The starting design was a 74-residue, three-helix minibinder, modelled against streptomycin 6-kinase from Propionibacteriales (the sequence used may be just one domain). All structures here are models, and every verdict on binding is a prediction from the modelled interface, not a measurement.

Target sequence: MGPDGQRWLDDLPRLVGELEQAWGLDVEGRGLPGGSASWVGRARDADGRPRVLKIGMPGHDLDDEARVLGLAAGRGLVGLRAHDPGRNALLLDELGPSLEAAVLPVEEKLEHLAAALTLVWEIPASALTPPGPGEDKASTLTRLVLDTDTRLGHPTPPAVLDLALEYAARRVAAHDPDRCVVVHGDPHPANALSTAPAPGDDGLAYRLVDPDGFLADPAYDLGVVLREWTGRLGERPRERLEGWCTLLADRCRLDAQVVWEWAYLERVSTGLHVLDFGAERMGRRFLDSAATLLTGR

Starting binder: RFSKRYFYRLLKFLYYFMVTADLPNEFNDDLAGIASQLFSLFQEIFRAAVNGRSPEEIKEAVRRFDDLMDEFEE

In silico complex, binder last:
């Protein structure tokens, strides 16, 4: 049991009250745990403008996220209004419904994600500390795949594992710190929120939230985008996913093969990670999908 | 050994699965019950991760979440 975590949960109402006073907010209801290891609450500021209050859990500092959001200045990402490092809190613009909820063709959703991501990749790389030796994303995913597959008794079909590791080796060999950018790290449609009724200053209809915020190959973000959509691949999953890969790579002027390699590696590593946490059916779906990509069209 | 980074990744995936499961805005009584149970389990897993509960305790809650997601998809 973590005594810092227990105290944080008990202190949340007090922390919210202190932030309401400090920032002139009226926070709605109780708020909710979010997918970013944070408590999230809707609020109104003193001018009546809609805001989101975000408080990170112990051990999950929001300092890097705040730096990334601040340097983005609302381009590609949600606007940051305030940051209290001592309370581990962010004040953000409130945006509209998610791209996930939108009734749009998959290809249109991919275009919105690509548009936001190309702006995120323009954030100065000096915003973040480069990874140390062997701590680049591809090396990290290599270790995750090998260690997790072994610990779980080799649940990954050999052909799937071999291909994921081949792609990982290519991405390790290609790692170039001078070509890394600030990536989002988790750009799925539920992390893209509408700017309606009017586009923001960046012209986007959707902005991203919850950046993981690390330095990597921009193609990695497109690989994460392509990890999704397993239920939309239909009868020819490889052909379908390759078409989406080409669409994203062309839109972002990146190498489609590199995007594909990241996407495959991310799909396999995600499946193993989810298995490891006990969500066997959800994790198996990623690995089974990866197997269909070896032979399906 | 679970690191805090592994718990953060777990929470991100569970939240993602929960918000992207095709949950209708209106439910019949059975679906509303499942959606409510999924949300409660996510909150339980979140609290367990924040409090540093054992991996076995967290995995049991994750298995229940996984089972309910499978039931919902039927």
């Amino acid at each position: 049991m973590g005594p810092d975590g227990q105290r944080w949960l008990d202190d949340l109402p007090r922390l919210v009250g202190e932030l309401e006073q400090a920032w002139g907010l009226d926070v709605e209801g109780r708020g909710l745990p979010g997918g970013s290891a944070s408590w999230v609450g809707r609020a109104r500021d003193a001018d009546g403008r809609p805001r989101v209050l975000k408080i990170g859990m112990p051990g999950h500092d929001l300092d890097d996220e705040a730096r990334v959001l601040g340097l983005a200045a609302g381009r590609g990402l949600v606007g940051l209004r305030a940051h209290d490092p001592g309370r581990n809190a962010l004040l953000l613009d409130e945006l509209g419904p998610s791209l996930e909820a939108a009734v749009l063709p998959v290809e249109e959703k991919l275009e919105h994600l690509a548009a936001a991501l190309t702006l995120v990749w323009e954030i100065p790389a000096s915003a973040l500390t480069p990874p140390g030796p062997g701590e680049d994303k591809a090396s990290t995913l290599t270790r995750l795949v090998l260690d997790t597959d072994t610990r779980l008794g080799h649940p990954t079909p050999p052909a799937v594992l071999d291909l994921a590791l081949e792609y990982a080796a290519r991405r390790v060999a290609a790692h170039d710190p001078d070509r890394c950018v600030v990536v989002h790290g988790d750009p799925h449609p539920a992390n893209a929120l509408s700017t309606a009724p009017a586009p923001g200053d960046d012209g986007l209809a959707y902005r991203l939230v919850d950046p993981d915020g690390f330095l990597a190959d921009p193609a990695y973000d497109l690989g994460v985008v392509l990890r999704e959509w397993t239920g939309r691949l239909g009868e020819r999953p490889r052909e379908r996913l390759e078409g989406w890969c080409t669409l994203l790579a062309d839109r972002c002027r990146l190498d489609a093969q590199v995007v594909w390699e990241w996407a495959y590696l991310e799909r396999v590593s995600t499946g193993l990670h989810v298995l490891d946490f006990g969500a066997e059916r959800m994790g198996r779906r990623f690995l089974d999908s990866a197997a269909t990509l070896l032979t399906g069209r | 050994r679970f690191s805090k980074r592994y718990f953060y990744r777990l929470l991100k995936f569970l939240y993602y699965f929960m918000v992207t499961a095709d949950l209708p805005n209106e439910f019949n009584d059975d679906l509303a019950g499942i959606a409510s149970q999924l949300f409660s389990l996510f909150q339980e897993i979140f609290r367990a991760a924040v409090n540093g509960r054992s991996p076995e305790e967290i995995k049991e809650a994750v298995r229940r979440f996984d089972d309910l997601m499978d039931e919902f998809e039927e």

The binder's first helix ran through the middle of the site, with Tyr8 and Tyr15 against glycine-rich target loops, Lys12 paired with the target's Asp186 and Asp212, and Phe13 on the target helix carrying Thr270 and Val274. The second helix covered the target's Trp8, Leu9 and Pro33. The third lay along target residues 276 to 285, offering acidic side chains to Arg281 and Arg285. Each variant was built on the best design so far, called the parent.

The first variant, p.Phe2Tyr with p.Lys59Gln, had lower predicted affinity than the parent. The binder's Phe2 had only grazed the target's Asp276, while Lys59 had hydrogen-bonded to that residue's backbone and rested on the target's Phe277. The substitutions added a hydroxyl and removed a charge, but the variant had no reliable pose to show which mattered.

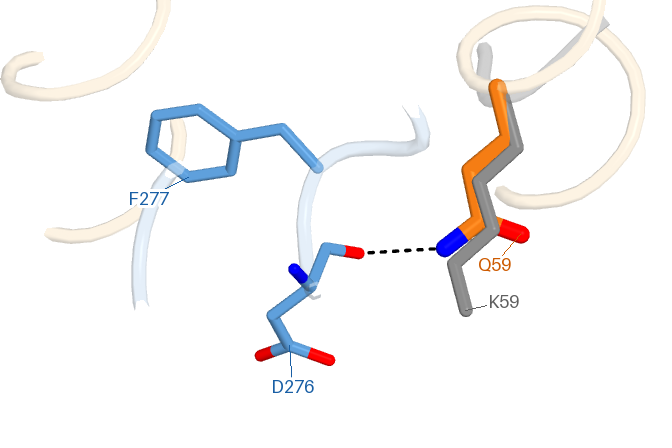
The p.Lys59Gln site beside the target's Asp276 and Phe277, with the old side chain in gray, the new one in orange and target residues in blue. Dashes in these pictures mark polar contacts in a single prediction; only those that persist from model to model count as bonds in the text.

The pair p.Phe7Glu and p.Phe42His appeared unfavorable to predicted binding. The binder's Phe7 had made no consistent target contact, but Phe42 had lain against the target's Pro33. Aromatic rings sit well on proline, and the more polar histidine may have been a poorer partner. The model could not place this variant with confidence, so that remained a guess.

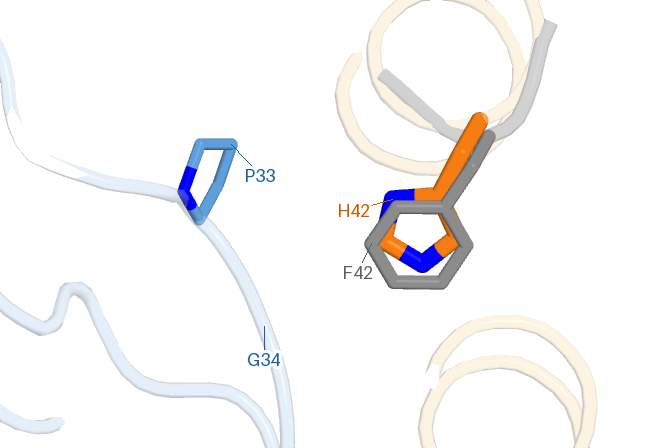
The p.Phe42His substitution with the target's Pro33 and Gly34.

In the screen, p.Leu23Val with p.Asn51Leu was predicted to strengthen binding. Binder position 23, in a loop, had no lasting target contact before or after. At the end of the second helix, Asn51 had hydrogen-bonded to the backbone of the target's Gln6. Leucine gave up that bond but touched both Gln6 and the target's Leu9, plausibly a good trade beside a hydrophobic patch. The binder's Arg63 also settled against the target's Gly278. Both substitutions were carried forward.

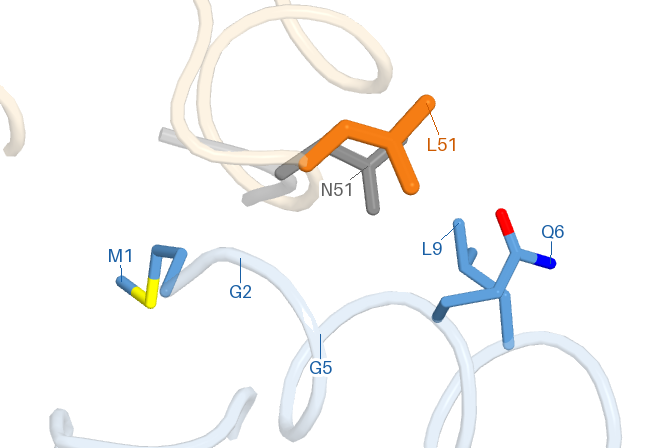
The p.Asn51Leu substitution near the target's Gly5, Gln6 and Leu9.

Combining p.Arg9Leu and p.Lys12Ser gave much lower predicted affinity. The binder's Arg9 had leaned on the target's His273, close to the like charge of its Lys137. The binder's Lys12 had formed salt bridges with the target's Asp186 and Asp212, which a short, neutral serine cannot do. That loss was a likely cause, although no dependable pose emerged.

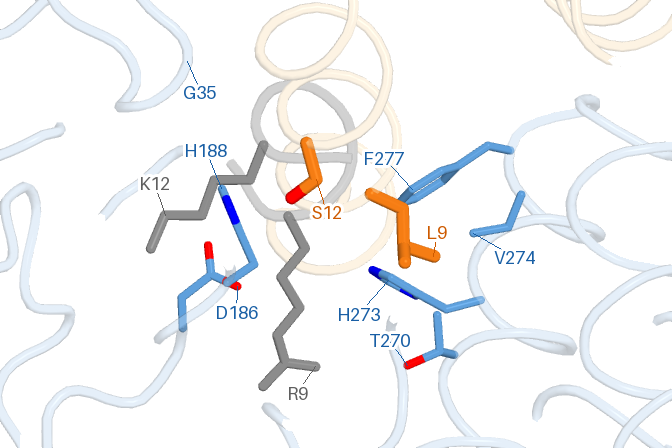
The p.Arg9Leu and p.Lys12Ser substitutions laid onto the earlier pose, with target residues including Asp186, His188 and His273.

Placed in the parent, p.Phe2Tyr with p.Arg9Trp seemed to favor binding in the model. The binder's Trp9 kept the contact with the target's His273 while removing the positive charge near its Lys137, so a large neutral ring may have suited this spot better. Tyr2 made no stable contact. Elsewhere, the binder's Phe42 gained the target's Gly34, while its Tyr6, Lys59 and Arg63 lost contacts with the target's His273, Asp276 and Gly278, respectively. This variant became the parent.

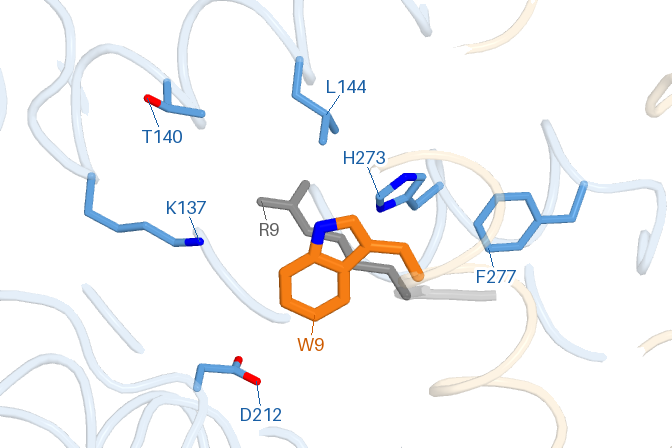
The p.Arg9Trp substitution among target residues including Lys137, His273 and Phe277.

Together, p.Tyr8Val, p.Gln43Asn and p.Lys59Gln were predicted to weaken binding sharply. In the parent, the binder's Tyr8 had touched the target's Ala37 and His60 and hydrogen-bonded to its Asp212. The binder's Gln43 had rested on the target's Pro33, and Lys59 had only skimmed the surface. All three side chains became shorter, but without a trustworthy pose the loss could not be assigned to any one.

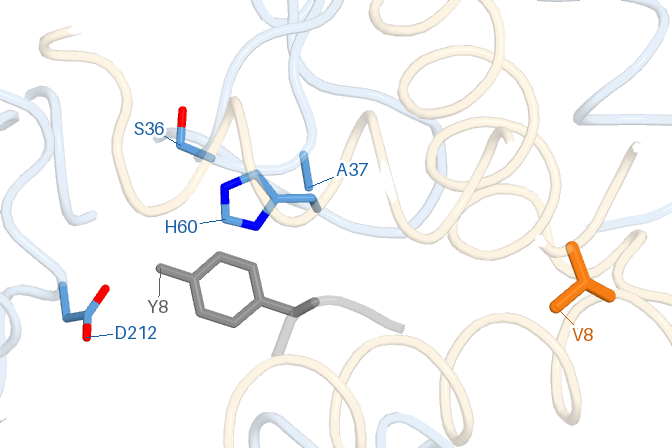
The p.Tyr8Val substitution laid onto the earlier pose, with the target's Ser36, Ala37, His60 and Asp212.

The variant carrying p.Phe13Tyr, p.Phe65His and p.Glu73Ile had far lower computed affinity, and its placement was uncertain. The binder's Phe13 had nestled against the target's Thr270, His273, Val274 and Phe277, and Phe65 against its Met282. Both replacements brought polar groups to largely nonpolar contacts, while isoleucine could not keep the binder's Glu73 salt bridge to the target's Arg285. Any of these could have contributed.

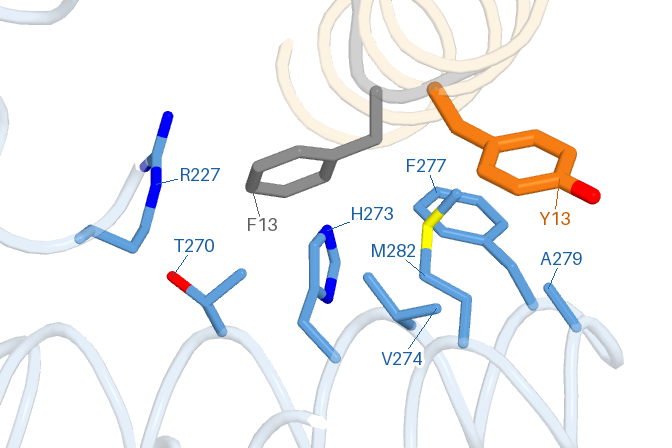
The p.Phe13Tyr substitution with target residues including Thr270, His273, Val274 and Phe277.

The pair p.Tyr6Phe and p.Leu14Ile looked strongly unfavorable to predicted binding. The binder's Tyr6 had lain on the target's Phe277, and Leu14 had just brushed its Met282. These conservative changes left no convincing pose, and the parent's contacts did not explain why.

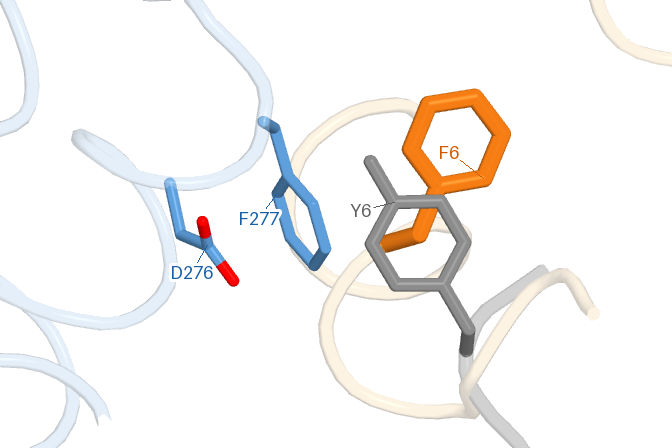
The p.Tyr6Phe substitution laid onto the earlier pose, beside the target's Asp276 and Phe277.

Introducing p.Lys12Val and p.Tyr15His was predicted to weaken binding greatly, again with no settled pose. Valine removed the charge that the binder's Lys12 had offered the target's Asp186 and Asp212, and histidine shrank the ring that Tyr15 had laid over the target's Gly34 and Gly35. Two different replacements of Lys12 had now accompanied large drops, suggesting that the charge mattered, though neither came alone.

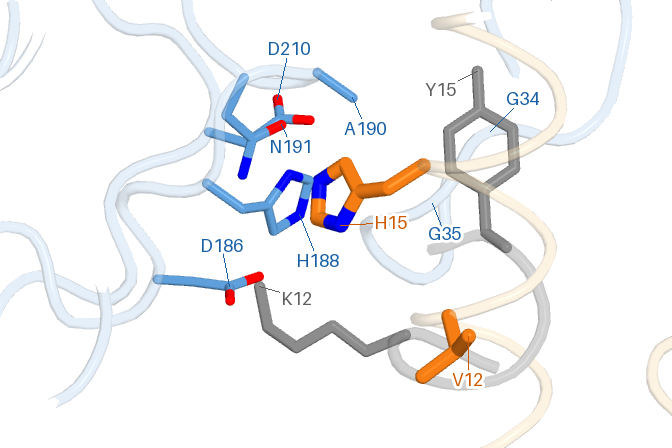
The p.Lys12Val and p.Tyr15His substitutions laid onto the earlier pose, with target residues including Gly34, Gly35 and Asp186.

With p.Phe13Met and p.Phe65Met, predicted affinity fell far below the parent's. The binder's Phe13 had sat against the target helix around Val274, and Phe65 against the target's Met282. Methionine is also hydrophobic, but it is flexible and may have fitted one or both sites less snugly. The model offered no firm arrangement to check this against.

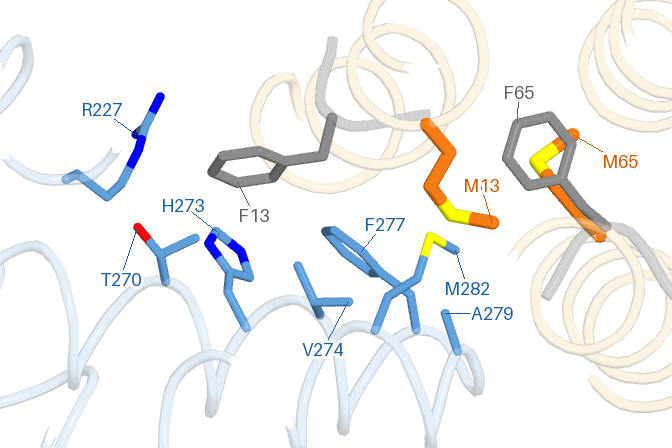
The p.Phe13Met and p.Phe65Met substitutions laid onto the earlier pose, with target residues including Thr270, Val274 and Met282.

Adding p.Leu11Trp and p.Phe46Tyr seemed unfavorable to modelled binding. The binder's Leu11 had touched only the target's Ala37, whereas tryptophan spread along the loop from Pro33 to Ala37 and hydrogen-bonded to the Gly34 backbone. Binder position 46 kept the target's Trp8 and Pro33 but lost Ala37 and Ser38. The binder's Phe42 and Val50 also lost the target's Gly34 and Met57, though Lys59 regained a salt bridge to its Asp276. The added bulk may have crowded the second helix away from the target.

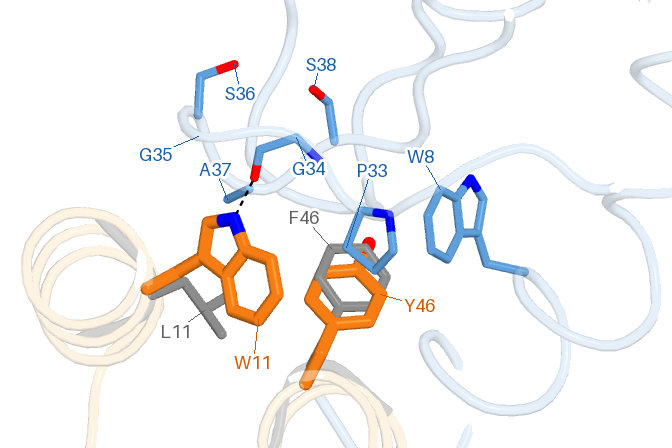
The p.Phe46Tyr and p.Leu11Trp substitutions beside the target's Trp8 and residues Pro33 to Ser38.

The combination of p.Phe7Leu, p.Phe13Ile and p.Phe27Arg was predicted to strengthen binding. The binder's Leu7 reached the target's Phe277, which Phe7 had not done consistently. Ile13 kept the target's Thr270 and Val274 but let go of His273 and Phe277, and Arg27 stayed clear of the interface. The first helix seemed to resettle: Tyr6 gained packing and a backbone hydrogen bond with the target's His273, and Tyr8 traded its bond to the target's Asp212 for contact with Met57. The binder's Leu11 and Lys12 stopped packing on the target's Ala37 and Asp186. A compact side chain at position 13 may have allowed this shift. All three substitutions were kept.

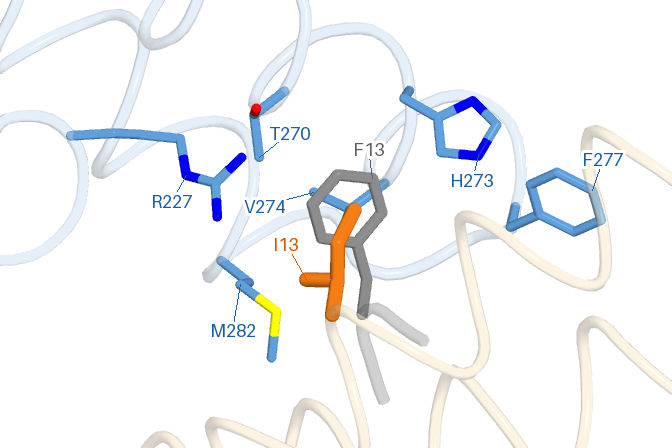
The p.Phe13Ile substitution with target residues including Thr270, His273, Val274 and Phe277.

The variant with p.Tyr6Ser and p.Tyr8Val had higher predicted affinity. The binder's Ser6 still touched the target's Phe277 but lost His273. Val8 held the target's Ala37 and His60, giving up Met57 and a hydrogen bond to the Pro58 backbone. Meanwhile the binder's Trp9 spread onto the target's Thr270, Val274 and Phe277, as Leu7 and Ile13 withdrew from Phe277 and Thr270, and the binder's Tyr16 lost a hydrogen bond to the target's Glu100. Trimming the tyrosines may have let the tryptophan seat more fully. Since p.Tyr8Val had earlier been part of a large drop, its effect probably depended on its companions. This became the parent.

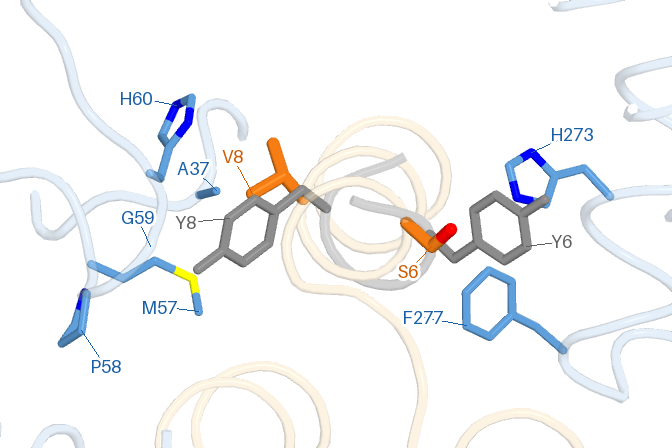
The p.Tyr6Ser and p.Tyr8Val substitutions with target residues including Ala37, His60, His273 and Phe277.

In this parent, p.Lys59Gln with p.Arg63Gln seemed inconsequential for predicted binding. The binder's Gln59 stayed on the target's Phe277 and added a hydrogen bond to its Asp276 backbone, and Gln63 touched the target's Gly278 as arginine had. The binder's Asp66 also picked up the target's Met282. Neither positive charge appeared necessary here, and the parent was retained.

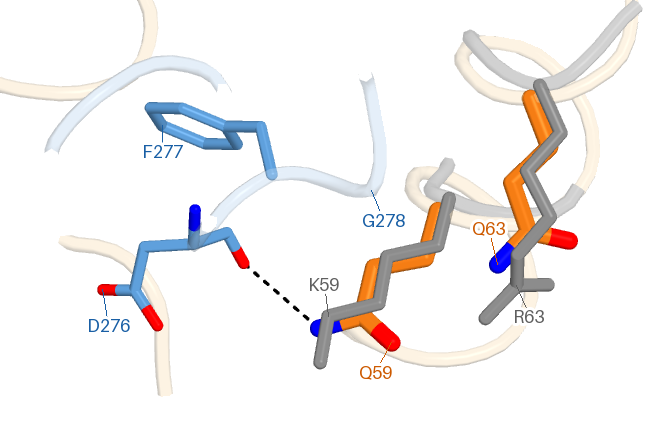
The p.Lys59Gln and p.Arg63Gln substitutions with the target's Asp276, Phe277 and Gly278.

The pair p.Gly52Arg and p.Arg63Gln was predicted to leave binding about the same. Binder position 52, in a loop, only grazed the target's Met1 with either residue, and Gln63 again preserved the contact with the target's Gly278. With little changed at the interface, the parent stayed.

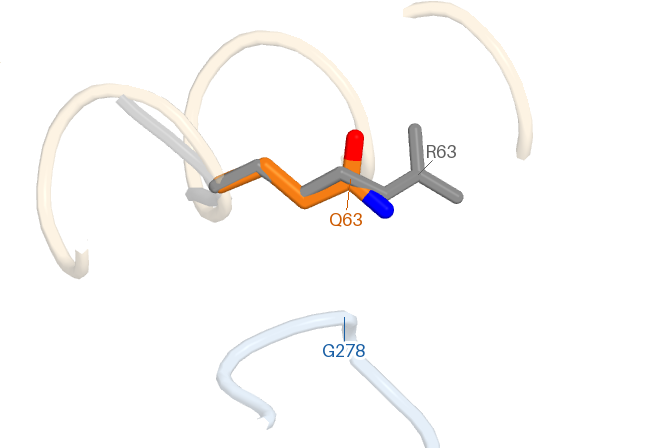
The p.Arg63Gln substitution beside the target's Gly278.

The variant with p.Tyr16Ser and p.Ala49Pro had much lower predicted affinity. The binder's Tyr16 had covered the target's His188, Pro189, Ala190 and Glu228, of which serine reached only His188. Pro49 touched the target's Met1, but proline lacks the backbone NH that a helix uses for hydrogen bonding. The binder's Trp9 slid from the target's Val274 and Phe277 toward Leu144, and Phe42 lost the target's Gly34, although Ser6 and Ile13 made new contacts. The lost ring, a distorted helix or both could have been responsible.

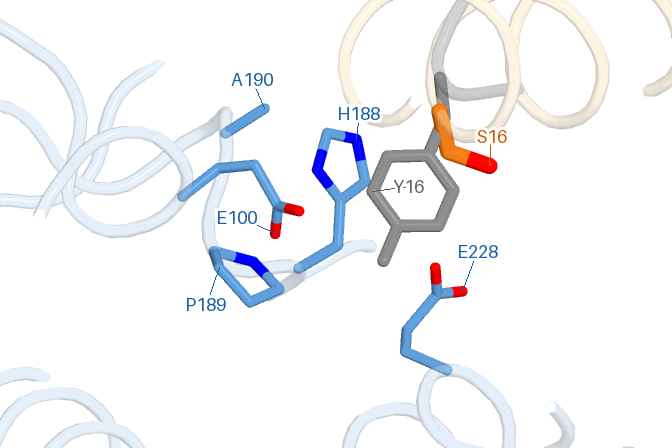
The p.Tyr16Ser substitution with the target's Glu100, His188, Pro189, Ala190 and Glu228.

The best design overall was therefore the one completed by p.Tyr6Ser and p.Tyr8Val, which also carried p.Phe2Tyr, p.Phe7Leu, p.Arg9Trp, p.Phe13Ile, p.Leu23Val, p.Phe27Arg and p.Asn51Leu. It was predicted to bind far better than the starting design, with a confidently modelled interface. In that model, the binder's Tyr2 also rested on the target's Phe277 and hydrogen-bonded to its Asp276 backbone.

Final binder: RYSKRSLVWLLKILYYFMVTADVPNERNDDLAGIASQLFSLFQEIFRAAVLGRSPEEIKEAVRRFDDLMDEFEE

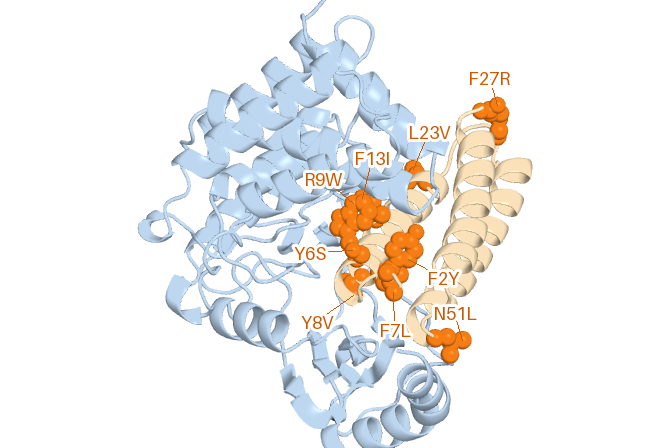
The whole final complex, with the target in pale blue, the binder in pale orange and side chains that differ from the start as orange spheres.

Because substitutions always came in groups, the lessons for single positions are inferences. On the binder's first helix, the predictions favored a large neutral aromatic at position 9 against the target's Thr270, His273, Val274 and Phe277, with compact residues at 6, 8 and 13. They also favored keeping a positive charge at 12 near the target's Asp212, and tyrosines at 15 and 16 over the target's Gly34–Gly35 and His188–Ala190 loops.

On the second helix, the predictions favored phenylalanines at 42 and 46 around the target's Pro33, and aliphatic residues at 50 and 51 by its Leu9. On the third, the best design kept Phe65 on the target's Met282, with Asp66, Asp67, Asp70 and Glu73 facing the target's Arg281 and Arg285. Binder positions 52, 59 and 63 tolerated the changes tried in that design. The predictions argued against neutralizing position 12, shrinking the rings at 15 and 16, replacing Phe65, adding bulk at 11 and 46 together, or putting proline in the second helix.